The target was a HEAT repeat domain-containing protein from Oscillatoriales, possibly a single domain of it, with the sequence: MDKVDYYRETNIKDQGTYIENQYNAAEQKTLAEAANEIQQLLEQLSQTYPTDTITGQMTVATEVIKEVENNLPLADRILSALRAGGTNALKQTLNHPAATFVLSALEDWQKSKEQK

The starting binder was a nanobody, numbered sequentially along its chain, with the sequence: QVQLQQSGGGLVQAGGSLRLSCAASGRAVSIRTFGWFRQAPGKEREFVGGISSGGGSTTYADSVRGRFTISRDDAKATVYLQMNSLKPEDTAVYYCATRLLLSISTSPEEYSIWGQGTQVTVSS

A model of the two together, with the target as the first chain:
Amino acid sequence: MDKVDYYRETNIKDQGTYIENQYNAAEQKTLAEAANEIQQLLEQLSQTYPTDTITGQMTVATEVIKEVENNLPLADRILSALRAGGTNALKQTLNHPAATFVLSALEDWQKSKEQK
Amino acid sequence: QVQLQQSGGGLVQAGGSLRLSCAASGRAVSIRTFGWFRQAPGKEREFVGGISSGGGSTTYADSVRGRFTISRDDAKATVYLQMNSLKPEDTAVYYCATRLLLSISTSPEEYSIWGQGTQVTVSS
Repeated sequence: MDKVDYYRETNIKDQGTYIENQYNAAEQKTLAEAANEIQQLLEQLSQTYPTDTITGQMTVATEVIKEVENNLPLADRILSALRAGGTNALKQTLNHPAATFVLSALEDWQKSKEQK
Repeated sequence: QVQLQQSGGGLVQAGGSLRLSCAASGRAVSIRTFGWFRQAPGKEREFVGGISSGGGSTTYADSVRGRFTISRDDAKATVYLQMNSLKPEDTAVYYCATRLLLSISTSPEEYSIWGQGTQVTVSS
């Protein structure tokens, strides 16, 4: 965890509650960043693939996994978010018909990466 | 799966022009953001410019701003790099690359699919 700003803020405010808020803010930023990128991928793919059918949702999930597998910084951000709050936290932020299907695919992808 | 096929390179005298093409195959080309990168001998791959999904935004490295123009023709699934007022320092292998996210990244690692590269040589 990178906490450079956390240390600087601790020197200004020596009261305990803001230290915990800085720690939670880093986790919230990780989740929010990944959710925004996943939402964007879903919105982009919806322009081309139907997302009101199971077949369309499977195609969208496949395209997301392919993009993530070949974009290491994006993969790292998504893995960090899955570790911080899992698919449940990400699902609460996403607004898309294919979100649950894609998050399940990402969870399976995470498990395949972590078991080796 | 999207694949990128490049063409249009070659040898040109300083002050001349070339147009590079990056033809994409596969579905969903119109929703992708494209970047152009170049790599001179002995140097790292560097960002040249990019064009967002839908073509609403373009970005250029300072070294090429005003000389290079990126355009896209989604009906032909092709992205172009028009290079004018070429200089010997523009000599490099040029690569097109693509990503699904809307933003144009200057980092090669943020692009998931790459073309094969096209040599551009500018003689003095």

The site was largely helical. One stretch of the target presented the polar E37, Q40, E43, Q44, Q47 and T48 around the hydrophobic L41 and L45, followed by a loop bearing Y49. Another ran from E63 and E67 through N70, N71 and P73 to L74 and R77. The nanobody met this surface mainly with CDR1 and CDR3. All structures and binding changes described here came from computational prediction, and none was measured. At each step, mutations were made in the best design so far, termed the parent.

The first step, I31T+R32K+R99K, gave a large loss of predicted affinity. In the parent's CDR1, I31 had packed against target Q44, L45 and Q47, and R32 had formed a salt bridge with target E67. R99, in CDR3, lay near the like-charged target R77. The lysines conserved charge, but threonine offered less nonpolar surface than isoleucine. The variant could not be placed reliably on the target, so its contacts and the share of each mutation remained unknown.

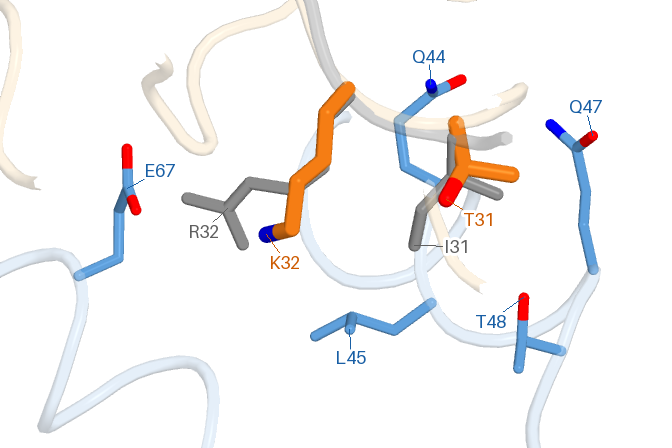
I31T and R32K laid onto the parent's pose near target Q44, L45, Q47 and E67, with old side chains in gray, new ones in orange and target residues in blue. In every panel, a dashed line is a polar contact in that particular model; a bond that most other predictions lack is treated as absent in the text.

Against the target, the R27D+Y111F variant was predicted to perform far worse than the parent. R27 in CDR1 had rested against target Y49, whereas Y111 in CDR3 only grazed target N70. No dependable complex emerged. A short, acidic aspartate might have been unable to reach the tyrosine ring, although removal of the Y111 hydroxyl could also have contributed.

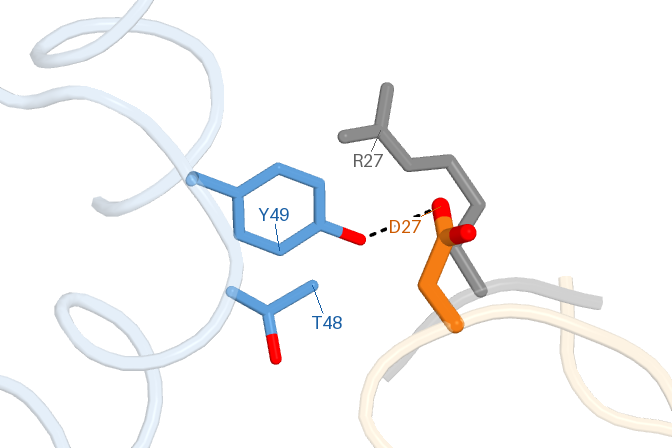
R27D with target T48 and Y49.

With L102R, the binder was predicted to bind more tightly. In CDR3, L102 had packed against target Q40 and Q44 and made a backbone hydrogen bond to Q40. Arginine preserved these interactions while adding a salt bridge to target E43 and a hydrogen bond to Q44. Its aliphatic stem apparently substituted for leucine while its charged tip engaged the polar helix surface. Although binder A28 lost contact with target Y49, the variant became the parent.

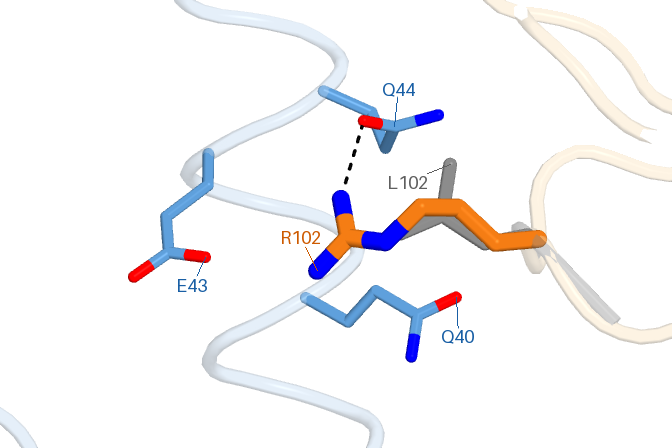
L102R with target Q40, E43 and Q44.

The combination I31H+L101N+R102Q brought a steep fall in computed affinity. Besides altering I31 and removing the charge that paired with target E43, it replaced L101, a CDR3 residue nestled among target E37, Q40, L41 and L74. Asparagine would be expected to complement those leucines poorly, but the binder's position was too uncertain to test that explanation.

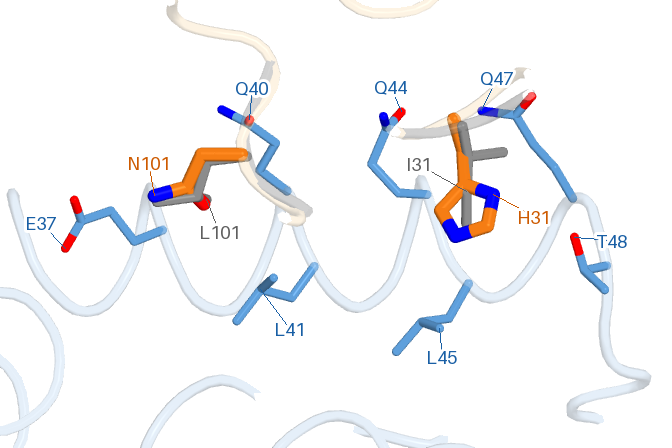
I31H and L101N laid onto the parent's pose, with target E37, Q40, L41, Q44, L45 and Q47.

The F34Y+S103E variant outperformed the parent in the prediction. Position 34 in CDR1 made no persistent target contact as either residue, and position 103 in CDR3 merely brushed target Q40 before and after. Binder R27 even lost its packing on target T48 and a hydrogen bond to that residue's backbone. The contacts therefore did not explain the gain, and both mutations were carried forward.

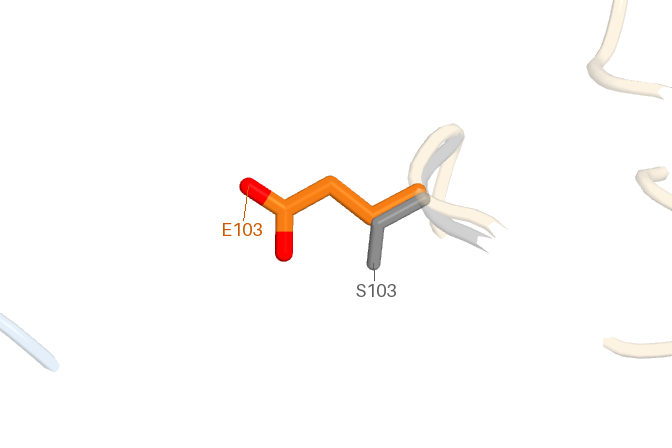
Close-up of S103E, with no target residue near enough to be drawn.

With R32G+E103N+Y111R, modeled binding was much weaker. Glycine removed the side chain that had formed a salt bridge with target E67 and could have loosened CDR1. E103 and Y111 had only marginal contacts, with target Q40 and N70 respectively, but both mutations altered the charge of CDR3. The variant had no well-defined binding mode from which to separate these effects.

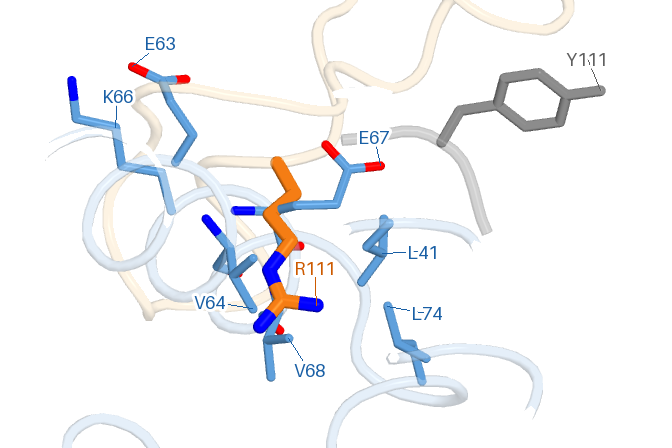
Y111R laid onto the parent's pose, with target residues including E63, K66, E67 and L74.

Introducing I31L+E109S+E110A sharply reduced predicted affinity. The mutation at 31 rearranged the branching of a side chain lying against the target helix. In CDR3, E109 and E110 had both packed on target P73, and E110 had also hydrogen-bonded to target N71 and paired with target R77. Losing both acids might have weakened this edge of the interface, though the model offered no trustworthy arrangement to confirm it.

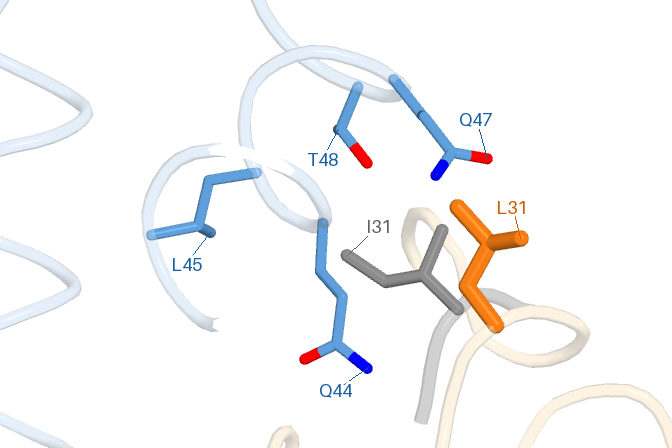
I31L with target Q44, L45, Q47 and T48.

The A28S+L100Y+E110Y variant fared far worse than the parent in the calculations. A28 in CDR1 had touched target T48. L100 in CDR3 had packed on target L41, L45 and E67, with a backbone hydrogen bond to E67. A tyrosine might have crowded that space, while the other tyrosine removed the charge opposite target R77. These remained conjectures, since the complex was not predicted with confidence.

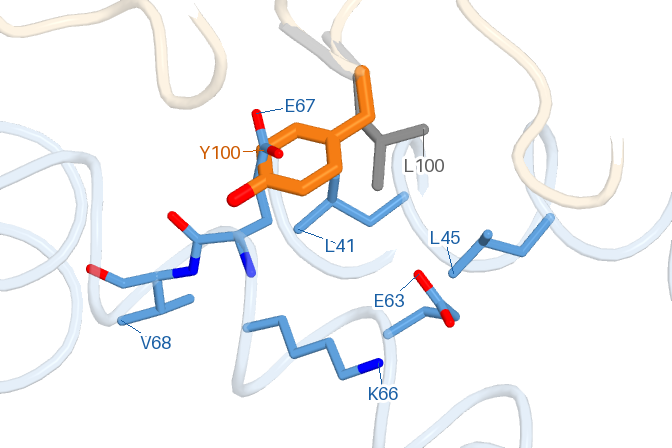
L100Y laid onto the parent's pose, with target residues including L41, L45 and E67.

With A28Q+S52T+G54N, the binder was expected to hold the target more tightly. Where A28 had only packed on target T48, the longer, polar Q28 lay against target Y49 and hydrogen-bonded to both Y49 and E63. Binder R27 gained hydrogen bonds with target T48, and L100 gained packing on target Q44. In CDR2, position 52 still made no stable contact, and N54 only skimmed target Q47. Q28 offered the most visible explanation, but it was not tested alone. All three mutations entered the parent.

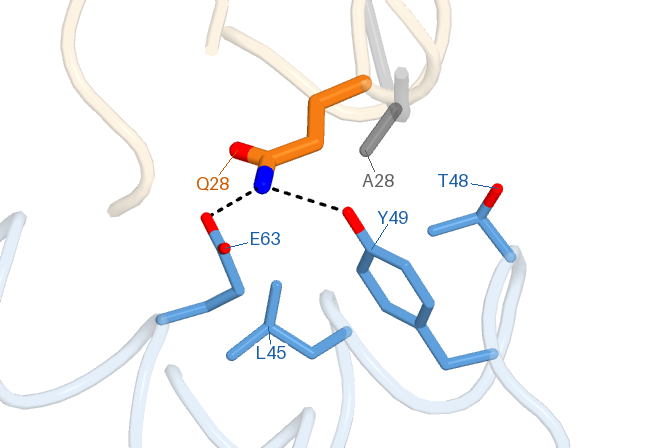
A28Q with target L45, T48, Y49 and E63.

The S53T+E110Q+S112T mutations produced a large drop in predicted affinity. S53 in CDR2 had only a glancing contact with target Q44 in this parent, whereas S112 in CDR3 hydrogen-bonded to target E67 and packed on N70. The threonines kept the hydroxyls but added bulk, and glutamine at 110 could not form a salt bridge with target R77. Despite these conservative substitutions, no credible docked structure was obtained.

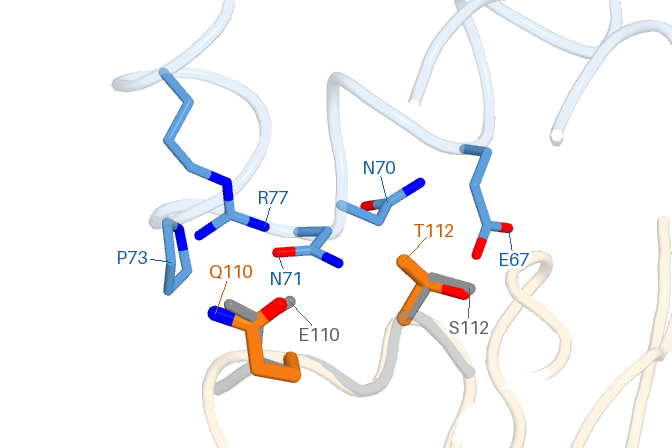
E110Q and S112T laid onto the parent's pose, with target E67, N70, N71, P73 and R77.

Against the target, S53Q+L100A+R102T was computed to be far inferior to the parent. Alanine removed most of the side chain that had covered target L41 and L45, threonine could not reproduce the salt bridge to target E43, and glutamine enlarged a peripheral CDR2 residue. The CDR3 losses were plausible causes, but the variant's placement was too doubtful to assign responsibility.

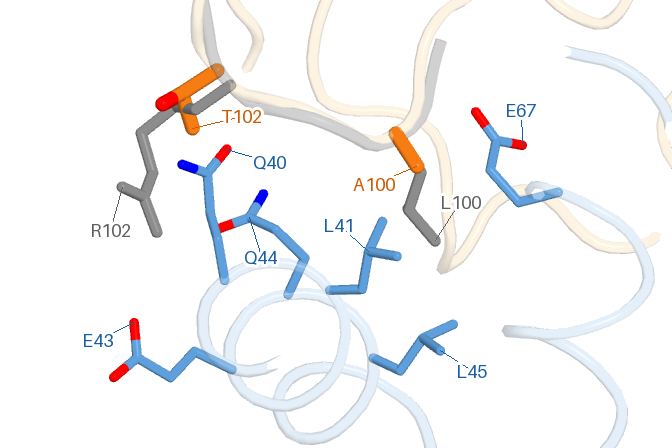
L100A and R102T laid onto the parent's pose, with target Q40, L41, E43, Q44, L45 and E67.

With E109D, the binder was predicted to bind about as tightly as before. Aspartate packed against target P73 as glutamate had, and kept the negative charge. This contact apparently did not require the longer side chain. The parent was retained.

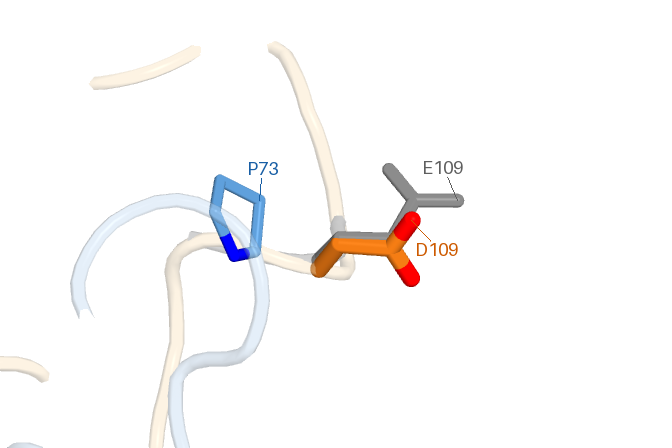
E109D with target P73.

The pair L101D+E109Y caused a pronounced loss of modeled affinity. It put a carboxylate where leucine had packed against target L41 and L74, close to the acidic target E37, and placed a bulky ring beside target P73. Burying a charge near a like charge would be costly, but the binding geometry was unresolved and the tyrosine could not be discounted.

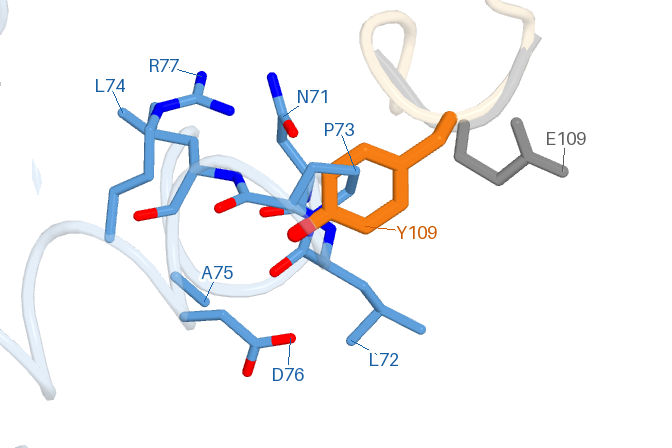
E109Y laid onto the parent's pose, with target residues including N71, L72, P73 and R77.

The S53A+L101D variant was likewise predicted to perform far below the parent, and it too lacked a reliable orientation on the target. Here the accompanying mutation only removed a hydroxyl from a residue that scarcely met target Q44. The recurrence of L101D with different partners suggested, without proving, that the patch formed by target L41 and L74 needed a nonpolar side chain.

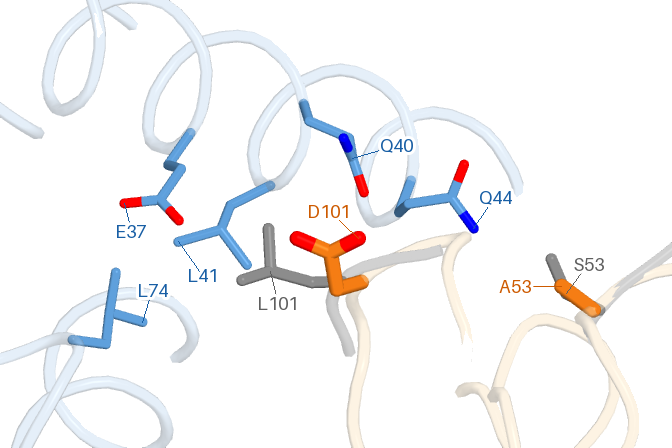
L101D and S53A laid onto the parent's pose, with target E37, Q40, L41, Q44 and L74.

With R102L+S112N, predicted binding was much weaker. Restoring leucine preserved the packing on target Q40 and Q44 and the backbone hydrogen bond to Q40, but gave up the salt bridge to E43 and the hydrogen bond to Q44. N112 reproduced the serine's contacts with target E67 and N70. The result agreed with the earlier gain from L102R, although asparagine might have carried a cost that its contacts did not reveal.

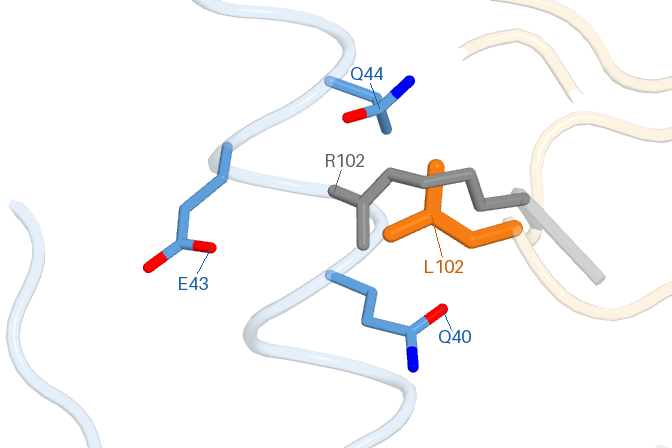
R102L with target Q40, E43 and Q44.

Combining S53T+L100F+S112N led to a large decline in computed affinity, and the model settled on no convincing complex. Phenylalanine kept position 100 hydrophobic but introduced a rigid ring among target L41, Q44, L45 and E67. Together with the tyrosine and alanine variants, this hinted at a space suited to leucine's size. The larger side chains at 53, near target Q44, and 112, near target E67, could also have interfered.

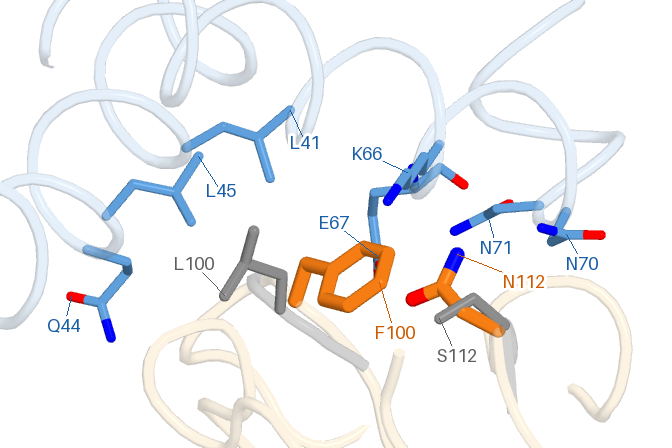
L100F and S112N laid onto the parent's pose, with target residues including L41, L45, E67 and N70.

On its own, I31L performed far worse than the parent in the prediction. Leucine kept the backbone hydrogen bond to target Q44 and the packing on Q47, but lost contact with target L45. Because the two residues are isomers, the penalty pointed to shape: isoleucine's branching apparently let it reach the hydrophobic L45. This mutation might also have accounted for much of the earlier loss with I31L+E109S+E110A.

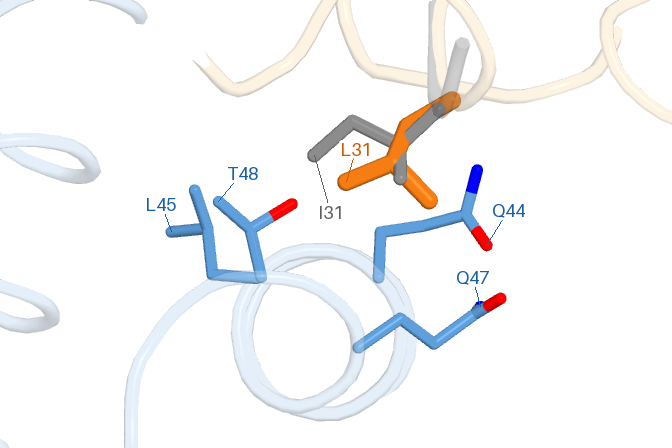
I31L with target Q44, L45, Q47 and T48.

With N54L, the binder was expected to bind about as tightly as the parent. Both side chains made only fleeting contact with target Q47. Exchanging an amide for a hydrocarbon with so little effect suggested that this CDR2 position contributed no specific side-chain interaction. The parent kept N54.

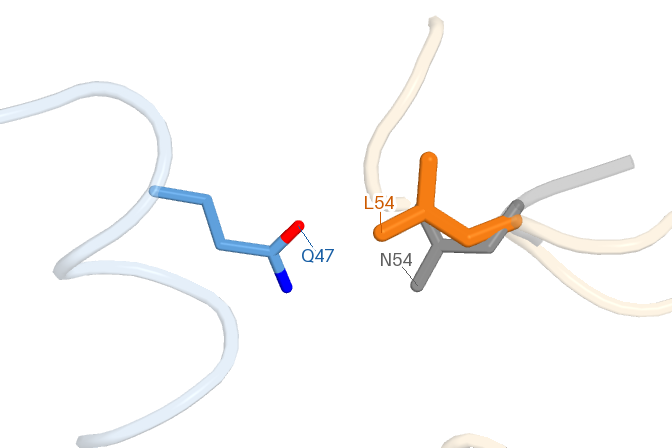
N54L with target Q47.

The I31V+E110A variant showed a large loss of predicted affinity. V31 kept the backbone hydrogen bond to target Q44 and packed on Q44 and Q47, but, like leucine, missed L45. A110 retained its backbone hydrogen bond to target N71 and its packing on P73, while losing the side-chain hydrogen bond to N71 and the salt bridge to R77. Elsewhere, binder E109 shifted from target P73 to L72, R27 lost a backbone hydrogen bond to target T48, and R99 was no longer close to target R77. Both mutations thus removed plausible anchors, and their costs could not be separated.

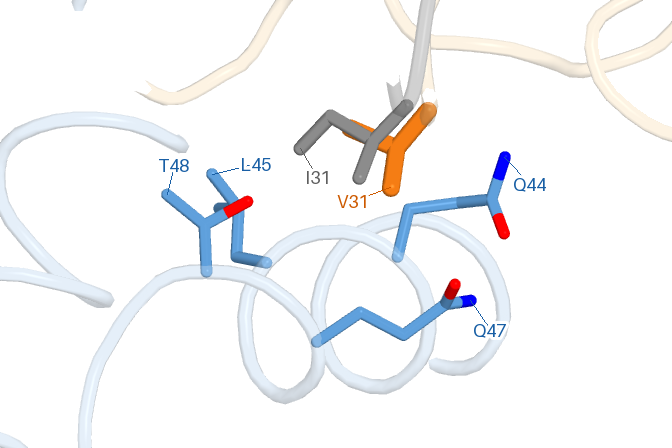
I31V with target Q44, L45, Q47 and T48.

The best design overall carried A28Q+F34Y+S52T+G54N+L102R+S103E. It was predicted to bind far better than the starting nanobody, through a confidently modeled interface, and had the sequence: QVQLQQSGGGLVQAGGSLRLSCAASGRQVSIRTYGWFRQAPGKEREFVGGITSNGGSTTYADSVRGRFTISRDDAKATVYLQMNSLKPEDTAVYYCATRLLREISTSPEEYSIWGQGTQVTVSS

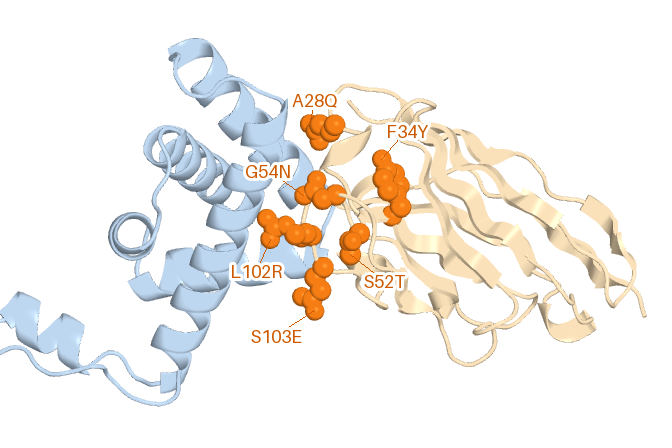
The final complex, with the target in pale blue, the binder in pale orange and side chains that differ from the start as orange spheres.

Taken together, the predictions favored closely fitting aliphatic side chains over the target's leucines, surrounded by complementary polar groups. The clearest evidence, from single mutations, was for isoleucine at binder position 31, reaching target L45, and arginine at 102, pairing with target E43. Evidence from combined mutations supported leucine at 100 and 101 against target L41, L45 and L74, and glutamate at 110 facing target N71 and R77. The favored design also placed R27 and Q28 by target T48, Y49 and E63, and R32 and S112 against target E67, although their individual contributions were not isolated. There was room for aspartate at 109 and leucine at 54. The predictions argued for avoiding even conservative replacement of I31 and, more tentatively, aromatic or very small residues at 100, polar or acidic residues at 101, and loss of the charges at 102 and 110.